# Fitting a minibinder to a cupin's phenylalanine

One phenylalanine stands out at this site on the target, a Cupin type-2 domain-containing protein. It sits on a strand, and side chains from two helices of a 93-residue minibinder gather around its ring.

Target sequence: MQASIKKLNLEDEFYTPEQCFIIEQSNSGDDPDVSIARARVEPGVTTRWHRLVGTVERYVIIQGLGRVEVGSLLPQEVAPGDIVLIPPECRQRIANIGSEDLIFLAICTPRFSDAVYFDIEDHSKGLA

Starting binder: GLSPQERQQAEQTAQQLLQSFRALKAALEAGERDVSKLERLIKALKEAQGLYKGLSDEAWLLVEERVKAAGFSFFQMARAVQEAREQIRRLQQ

In silico complex, binder last:
Amino acid sequence: MQASIKKLNLEDEFYTPEQCFIIEQSNSGDDPDVSIARARVEPGVTTRWHRLVGTVERYVIIQGLGRVEVGSLLPQEVAPGDIVLIPPECRQRIANIGSEDLIFLAICTPRFSDAVYFDIEDHSKGLA
Amino acid sequence: GLSPQERQQAEQTAQQLLQSFRALKAALEAGERDVSKLERLIKALKEAQGLYKGLSDEAWLLVEERVKAAGFSFFQMARAVQEAREQIRRLQQ
């Protein structure tokens, strides 16, 4: 890859069925080892359960107050500066429990591919 | 199960998402340089995404199934919007 600066443009947001707004700030074949996305979750919203196959995801909390659920860990609150480390295959979701937008970076290694993303919310509901 | 109304809404949502995405994707592949056209295509896709924001989980799964059956993903739609906005910014410099 060549040296470059990727500017943040908030108008680039795309709402996803995961129930958050996403900007892929960096995700290209020229940088295969890492991708960086900005996620924004509105107050009172919980993202859907999902997992990534073969891919580590990291949340870096930038703004707001969240409650994260990762694998079998008990739910934990997260605030700006906190890091969530999510191993491959590990179920995950995060809720905005504050009154302002919850904003975090999602950093994937290797770079994120839709082929590895699985929404598992309905499997959880089907276990009843 | 989905009510007939919920099923119809999910099918219509999937149809609008796919039509809007295919139009934007085709314009990007053709190297579209008309800013107004790119803006209209982005708007159409974002309006279609607004339709699924309120869907039930079962309705959403139907939309996802239709999108995947067409060979696409929602992440491809997100990338198309970003690519189109980057193109608009380049054209307006």

All structures and binding outcomes here are computed, not measured.

That ring is target Phe14, met by Leu45 and Gln49 from the binder's second helix and Met77, Ala78 and Val81 from its fourth. Each design is built on and compared with the current lead, which at first is the starting binder.

## W60Y+F75V

Would W60Y+F75V hurt how this binder sticks to the target? Yes, it is predicted to hurt badly. In the lead, binder Trp60 on helix 3 rests against target Pro17 and Arg48, while binder Phe75 on helix 4 meets target Phe112, Asp114 and Tyr117. With both made smaller, the binder cannot be placed reliably. Neither change can be blamed alone, and both are dropped.

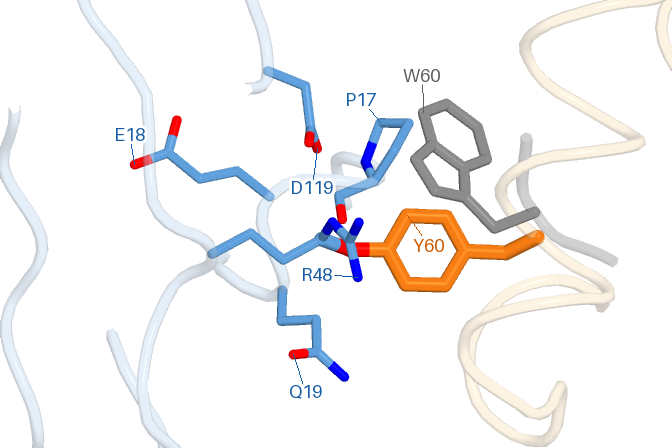
W60Y, with the old side chain gray, the new one orange, and target residues including Pro17 and Arg48 blue. Only one of the repeated predictions is pictured each time, with dashes for its possible hydrogen bonds; the description keeps to bonds found in a majority of the models.

## K53R

Does binding get worse or better with K53R? Most likely neither, by prediction. On helix 2, the binder's lysine and its arginine replacement both lie against target Tyr15 and form a salt bridge with target Glu42. One long, positive side chain seems to stand in for the other. Lys53 stays.

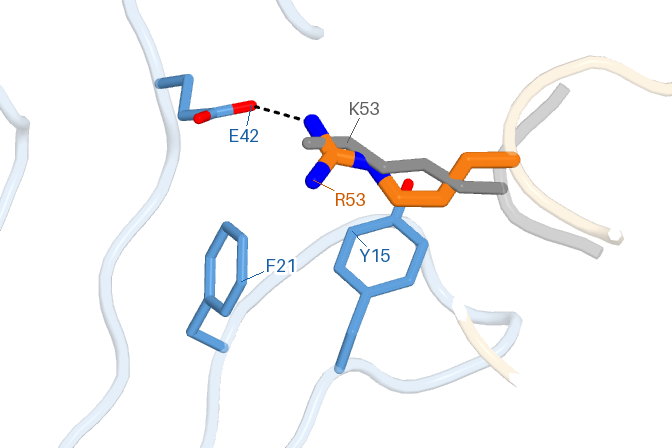
K53R beside target Tyr15, Phe21 and Glu42.

## D57S+R79A

Does D57S+R79A favor binding or disfavor it? Neither, the prediction suggests. Binder Asp57 on helix 3 pairs with target Arg48 and Lys125, whereas serine only grazes target Gln19. Binder Arg79 on helix 4 pairs with target Glu24 and Asp114, whereas alanine makes no lasting contact. These salt bridges may be worth little, perhaps because water competes for the charges. The lead is unchanged.

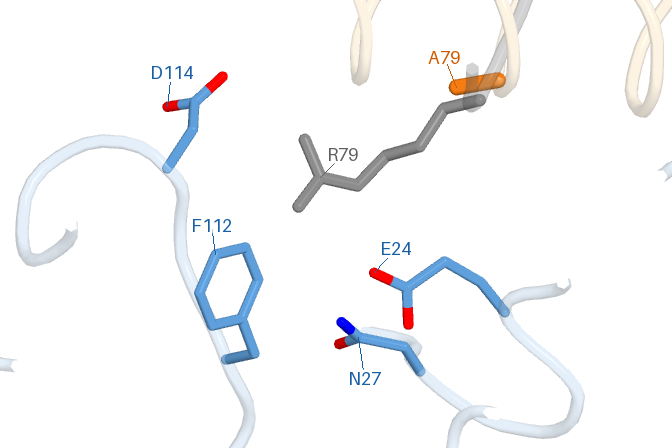
R79A near target Glu24, Asn27, Phe112 and Asp114.

## Q82F

Is Q82F harmful or helpful to the complex? It is predicted to be roughly neutral. Binder Gln82 on helix 4 touches target Asp12, Ile23 and Glu24 and hydrogen-bonds to the Glu24 backbone. Phenylalanine cannot make that bond and lies along target Glu24, Gln25 and Ser26 as the binder shifts. New packing may offset the lost polar contact. Gln82 stays.

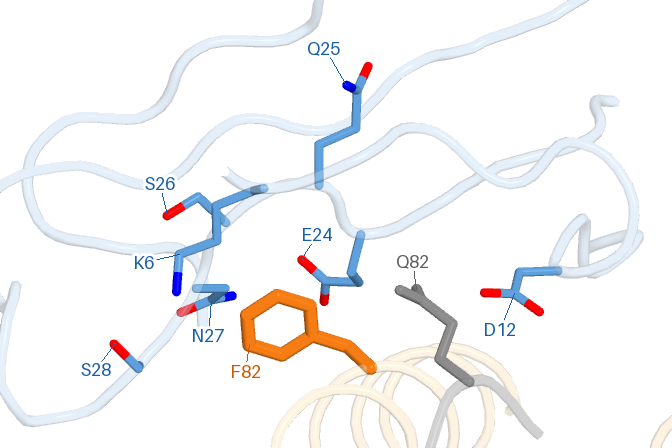
Q82F with target Asp12, Glu24, Gln25 and Ser26.

## K53W

Is K53W good or bad news for binding? Bad news: predicted binding suffers greatly. Binder Lys53 touches target Tyr15 and pairs with Glu42, but with tryptophan no dependable arrangement of the complex emerges. Since arginine is tolerated, a plausible reading is that this spot accepts a flexible chain and cannot accommodate a broad, rigid ring. The change is discarded.

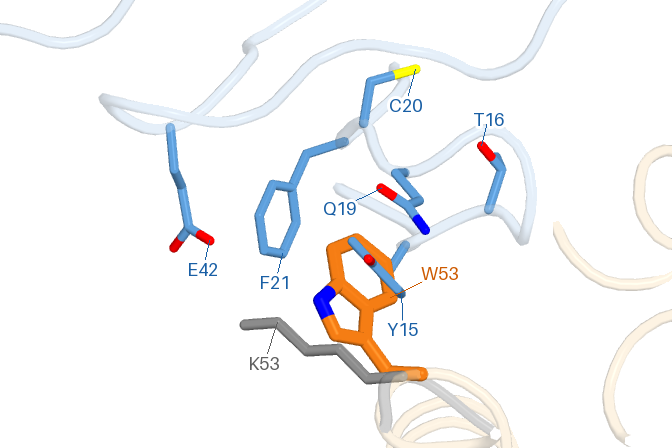
K53W laid onto the earlier design's pose, near target Tyr15, Phe21 and Glu42.

## Y52F

What is the expected affinity change for Y52F? None to speak of. Binder Tyr52 on helix 2 contacts target Tyr15, Thr16 and Pro17 and hydrogen-bonds to the Tyr15 backbone. Phenylalanine keeps only the packing against Tyr15, so the hydroxyl appears dispensable. The lead retains tyrosine.

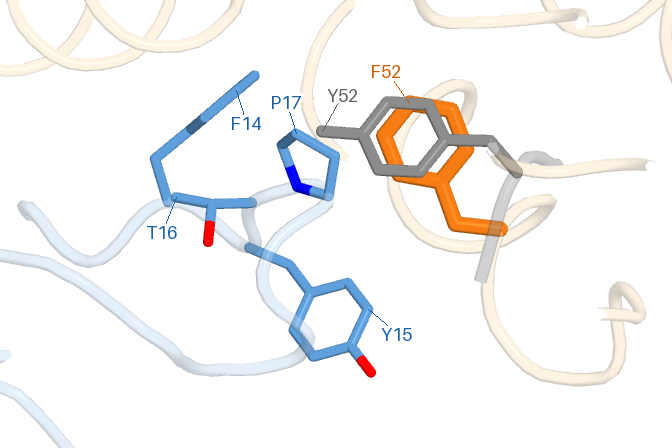
Y52F alongside target Phe14, Tyr15, Thr16 and Pro17.

## S73A

Would S73A weaken the binder's hold? No, the prediction shows no real effect. Binder Ser73, in a loop, hydrogen-bonds to target Asp114, and alanine still touches that residue without the bond. A salt bridge also appears between binder Arg85 and target Glu11, which might compensate. Ser73 stays.

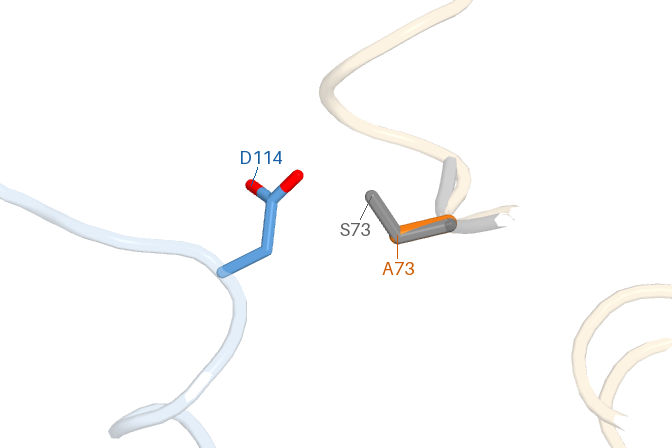
S73A next to target Asp114.

## Q82R

Does binding get worse or better with Q82R? Neither is expected. Like glutamine, binder Arg82 bonds to the backbone of target Glu24. It adds a backbone bond to target Gln25 and a salt bridge with Asp12, while giving up packing on Ile23 and Glu24. A positive charge looks suited to this acidic patch, but the exchange seems even, and the lead stands.

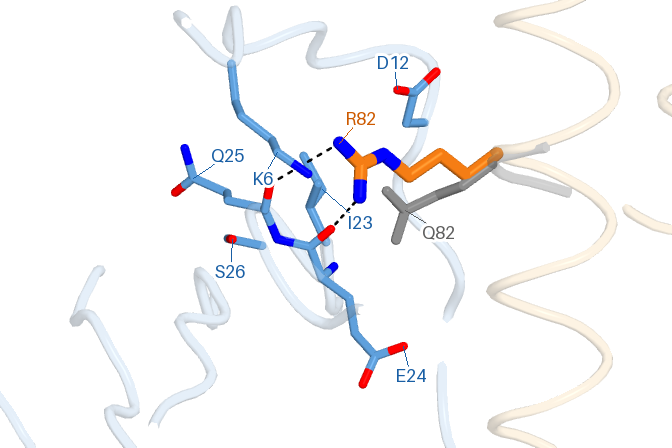
Q82R among target Asp12, Ile23, Glu24 and Gln25.

## Q49N+M77I

Does Q49N+M77I favor binding or disfavor it? It is predicted to favor it strongly. Binder Asn49 does what glutamine does, nestling against target Phe14 and Tyr15 and hydrogen-bonding to the Tyr15 backbone. Binder Ile77, like methionine, touches Phe14. Nearby, binder Lys46 gains a salt bridge with target Asp12, while binder Lys53 loses its own with target Glu42.

The contacts do not readily explain so large a gain. Asparagine is one carbon shorter and may make the same bond with less flexibility to give up, but this design cannot separate the two changes. Both enter the current lead.

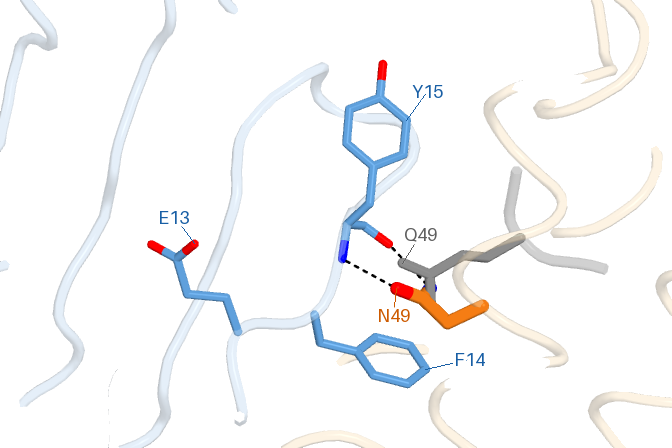
Q49N beside target Glu13, Phe14 and Tyr15.

## K46H+S73R

Is K46H+S73R harmful or helpful to the complex? Neither, as modeled. On helix 2, binder His46 keeps lysine's hydrogen bond to the target Glu11 backbone but trades the Asp12 salt bridge for contact with Phe14. Binder Arg73 stays against target Asp114, now bonding to its backbone. Both positions seem accommodating, and neither change is kept.

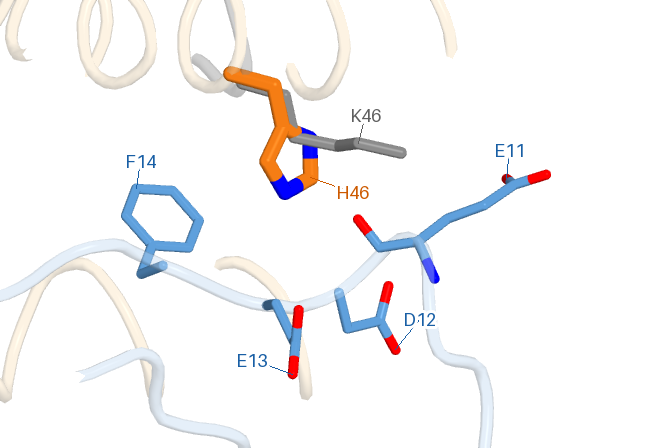
K46H with target Glu11, Asp12, Glu13 and Phe14.

## A78L

Is A78L good or bad news for binding? Bad news: computed binding falls sharply. Binder Ala78 on helix 4 sits against target Phe14. Leucine keeps that contact and also reaches target Ile22 and Glu24, but contacts rearrange elsewhere, and binder Lys46 loses its salt bridge with target Asp12. The extra bulk probably keeps the helix from seating closely, even though it touches more of the target. Ala78 stays.

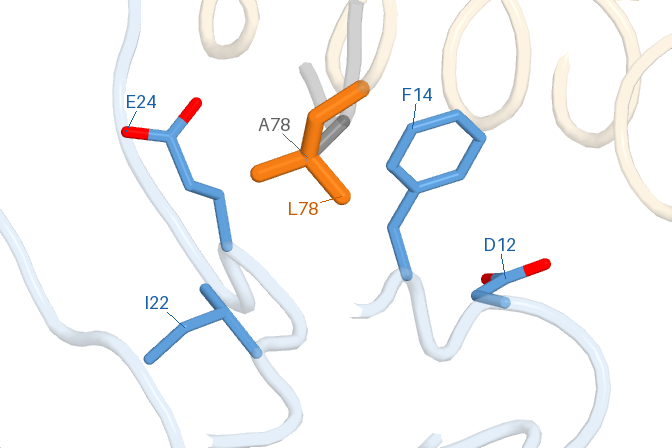
A78L near target Asp12, Phe14, Ile22 and Glu24.

## N49L

What is the expected affinity change for N49L? A large decrease. Binder Asn49 lies against target Phe14 and Tyr15 and bonds to the Tyr15 backbone, while leucine merely brushes Tyr15. The binder shifts, and its Lys46 loses its bonds to target Glu11 and Asp12. Leucine is similar in size but lacks the amide shared by asparagine and glutamine, which suggests that the backbone bond helps position the helix. Asn49 stays.

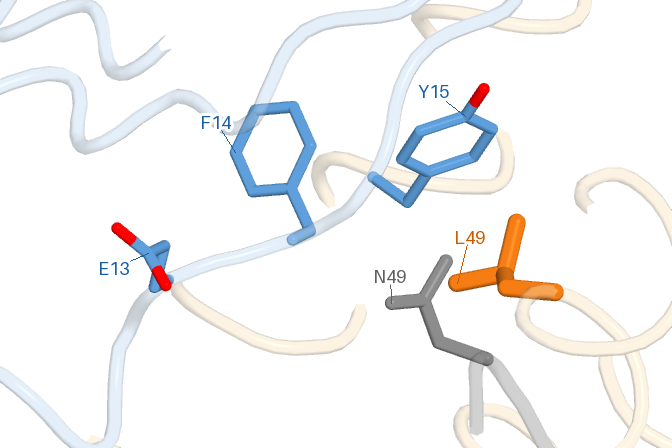
N49L next to target Glu13, Phe14 and Tyr15.

## W60R

Would W60R hurt how this binder sticks to the target? No, it is predicted to help. Binder Trp60 leans on target Tyr15 and Pro17, whereas arginine has no persistent partner on the target, so its own contacts do not explain the gain. The benefit may be indirect: binder Lys53 now settles against target Tyr15 and Phe21 and pairs with Glu42. Those contacts also appear with A78L, however, so they guarantee nothing. W60R joins the current lead.

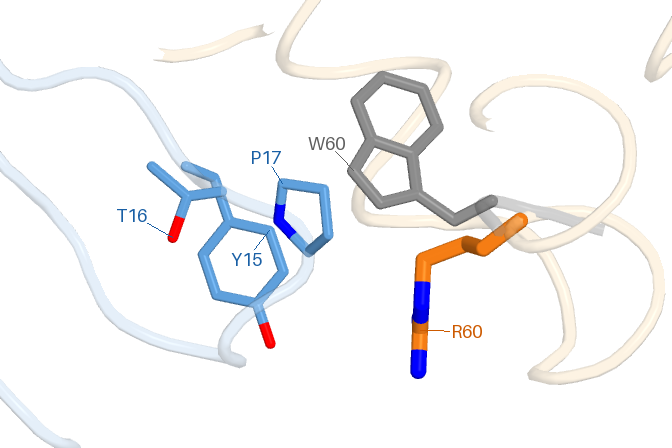
W60R with target Tyr15, Thr16 and Pro17.

## Q76N

Does binding get worse or better with Q76N? Most likely neither, according to the prediction. Binder Gln76 on helix 4 only skims target Asp114, and the shorter asparagine hydrogen-bonds to it. That bond may do little more than replace one to water. The lead keeps Gln76.

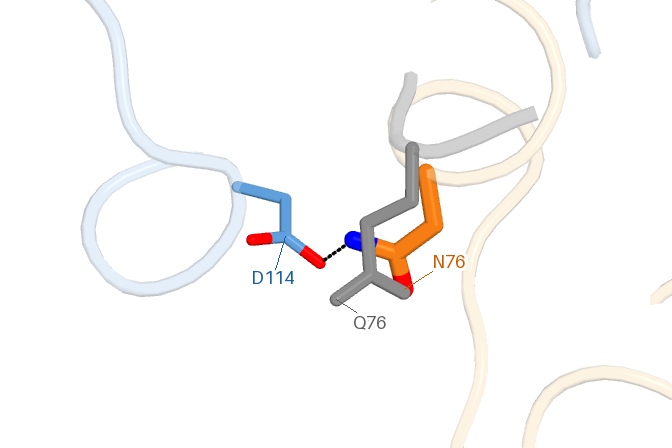
Q76N beside target Asp114.

## I77M

Does I77M favor binding or disfavor it? It favors predicted binding, and the restored methionine enters the current lead. Both side chains touch target Phe14, so the contacts alone give no reason, though unbranched, flexible methionine may fit the ring more comfortably. The result also points to Q49N as the source of the gain from Q49N+M77I, with the caution that binder position 60 now differs.

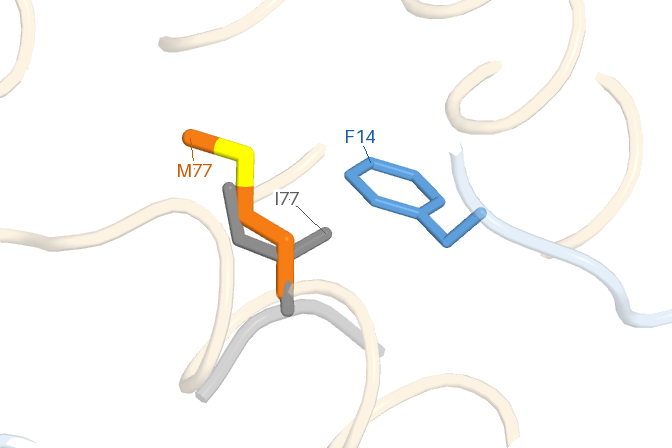
I77M against target Phe14.

## F75N

Is F75N harmful or helpful to the complex? It is computed to be about neutral. Binder Phe75 covers target Phe112, Asp114 and Tyr117. Asparagine keeps the Phe112 contact and hydrogen-bonds to target Glu24, while binder Arg79 gains a salt bridge with target Asp114. Polar contacts may make up for the missing ring. Phe75 stays.

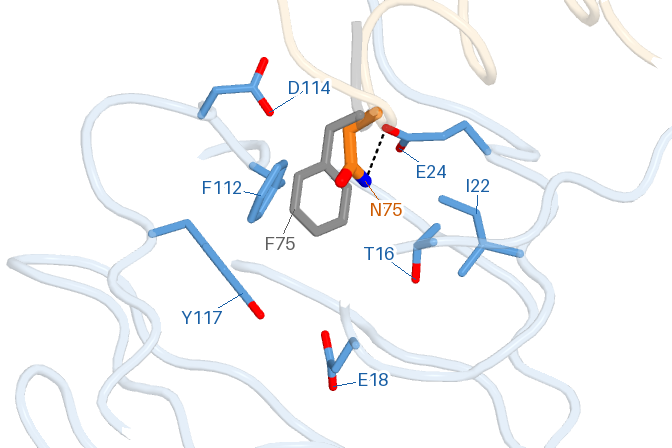
F75N among target Glu24, Phe112, Asp114 and Tyr117.

## F75Y

Is F75Y good or bad news for binding? The predicted news is neutral. Binder Tyr75 preserves the ring's contacts with target Phe112 and Tyr117, exchanges Asp114 for Thr16, and hydrogen-bonds to target Glu18. There appears to be room for the hydroxyl but little reward for it, and the lead is unchanged.

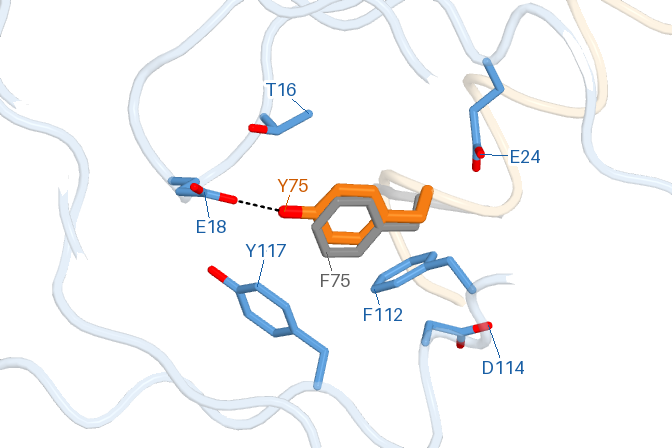
F75Y among target Thr16, Glu18, Phe112 and Tyr117.

## The resulting binder

The best design overall carries Q49N+W60R, with Met77 as in the starting binder. Its predicted binding is far better than that of the start, and its interface is modeled with confidence.

Final sequence: GLSPQERQQAEQTAQQLLQSFRALKAALEAGERDVSKLERLIKALKEANGLYKGLSDEARLLVEERVKAAGFSFFQMARAVQEAREQIRRLQQ

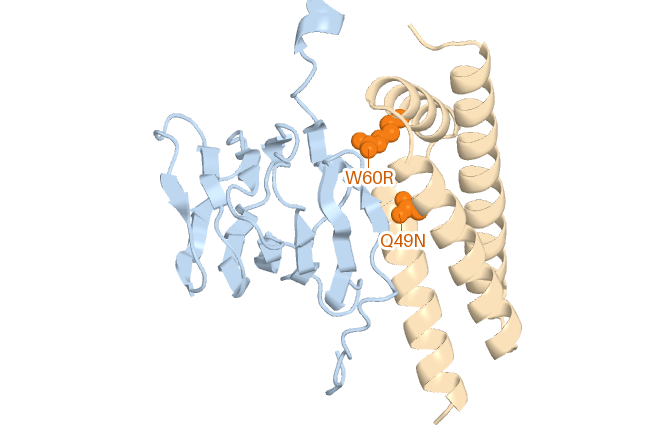
The whole final complex, with the target pale blue, the binder pale orange, and the side chains changed by Q49N+W60R as orange spheres.

## What this target wants from a binder

The predictions favor a close fit around target Phe14, supplied by binder Leu45, Asn49, Phe74, Met77 and Ala78. Binder position 49 does best with a short amide that can bond to the backbone of target Tyr15. Position 77 prefers methionine to isoleucine, and position 78 does far better with small alanine than with leucine.

Beside target Tyr15 and Glu42, binder position 53 suits a flexible, positive lysine or arginine. At binder position 60, arginine is favored over tryptophan despite making no stable contact.

The rest of the binder's interface looks more forgiving. Positions 46, 52, 57, 73, 76, 79 and 82 tolerate the changes tried, and position 75 accepts asparagine or tyrosine, but extra hydrogen bonds and salt bridges among them bring no clear predicted gain.

The predictions advise against leucine at binder position 49 or 78, tryptophan at 53, and the combination W60Y+F75V.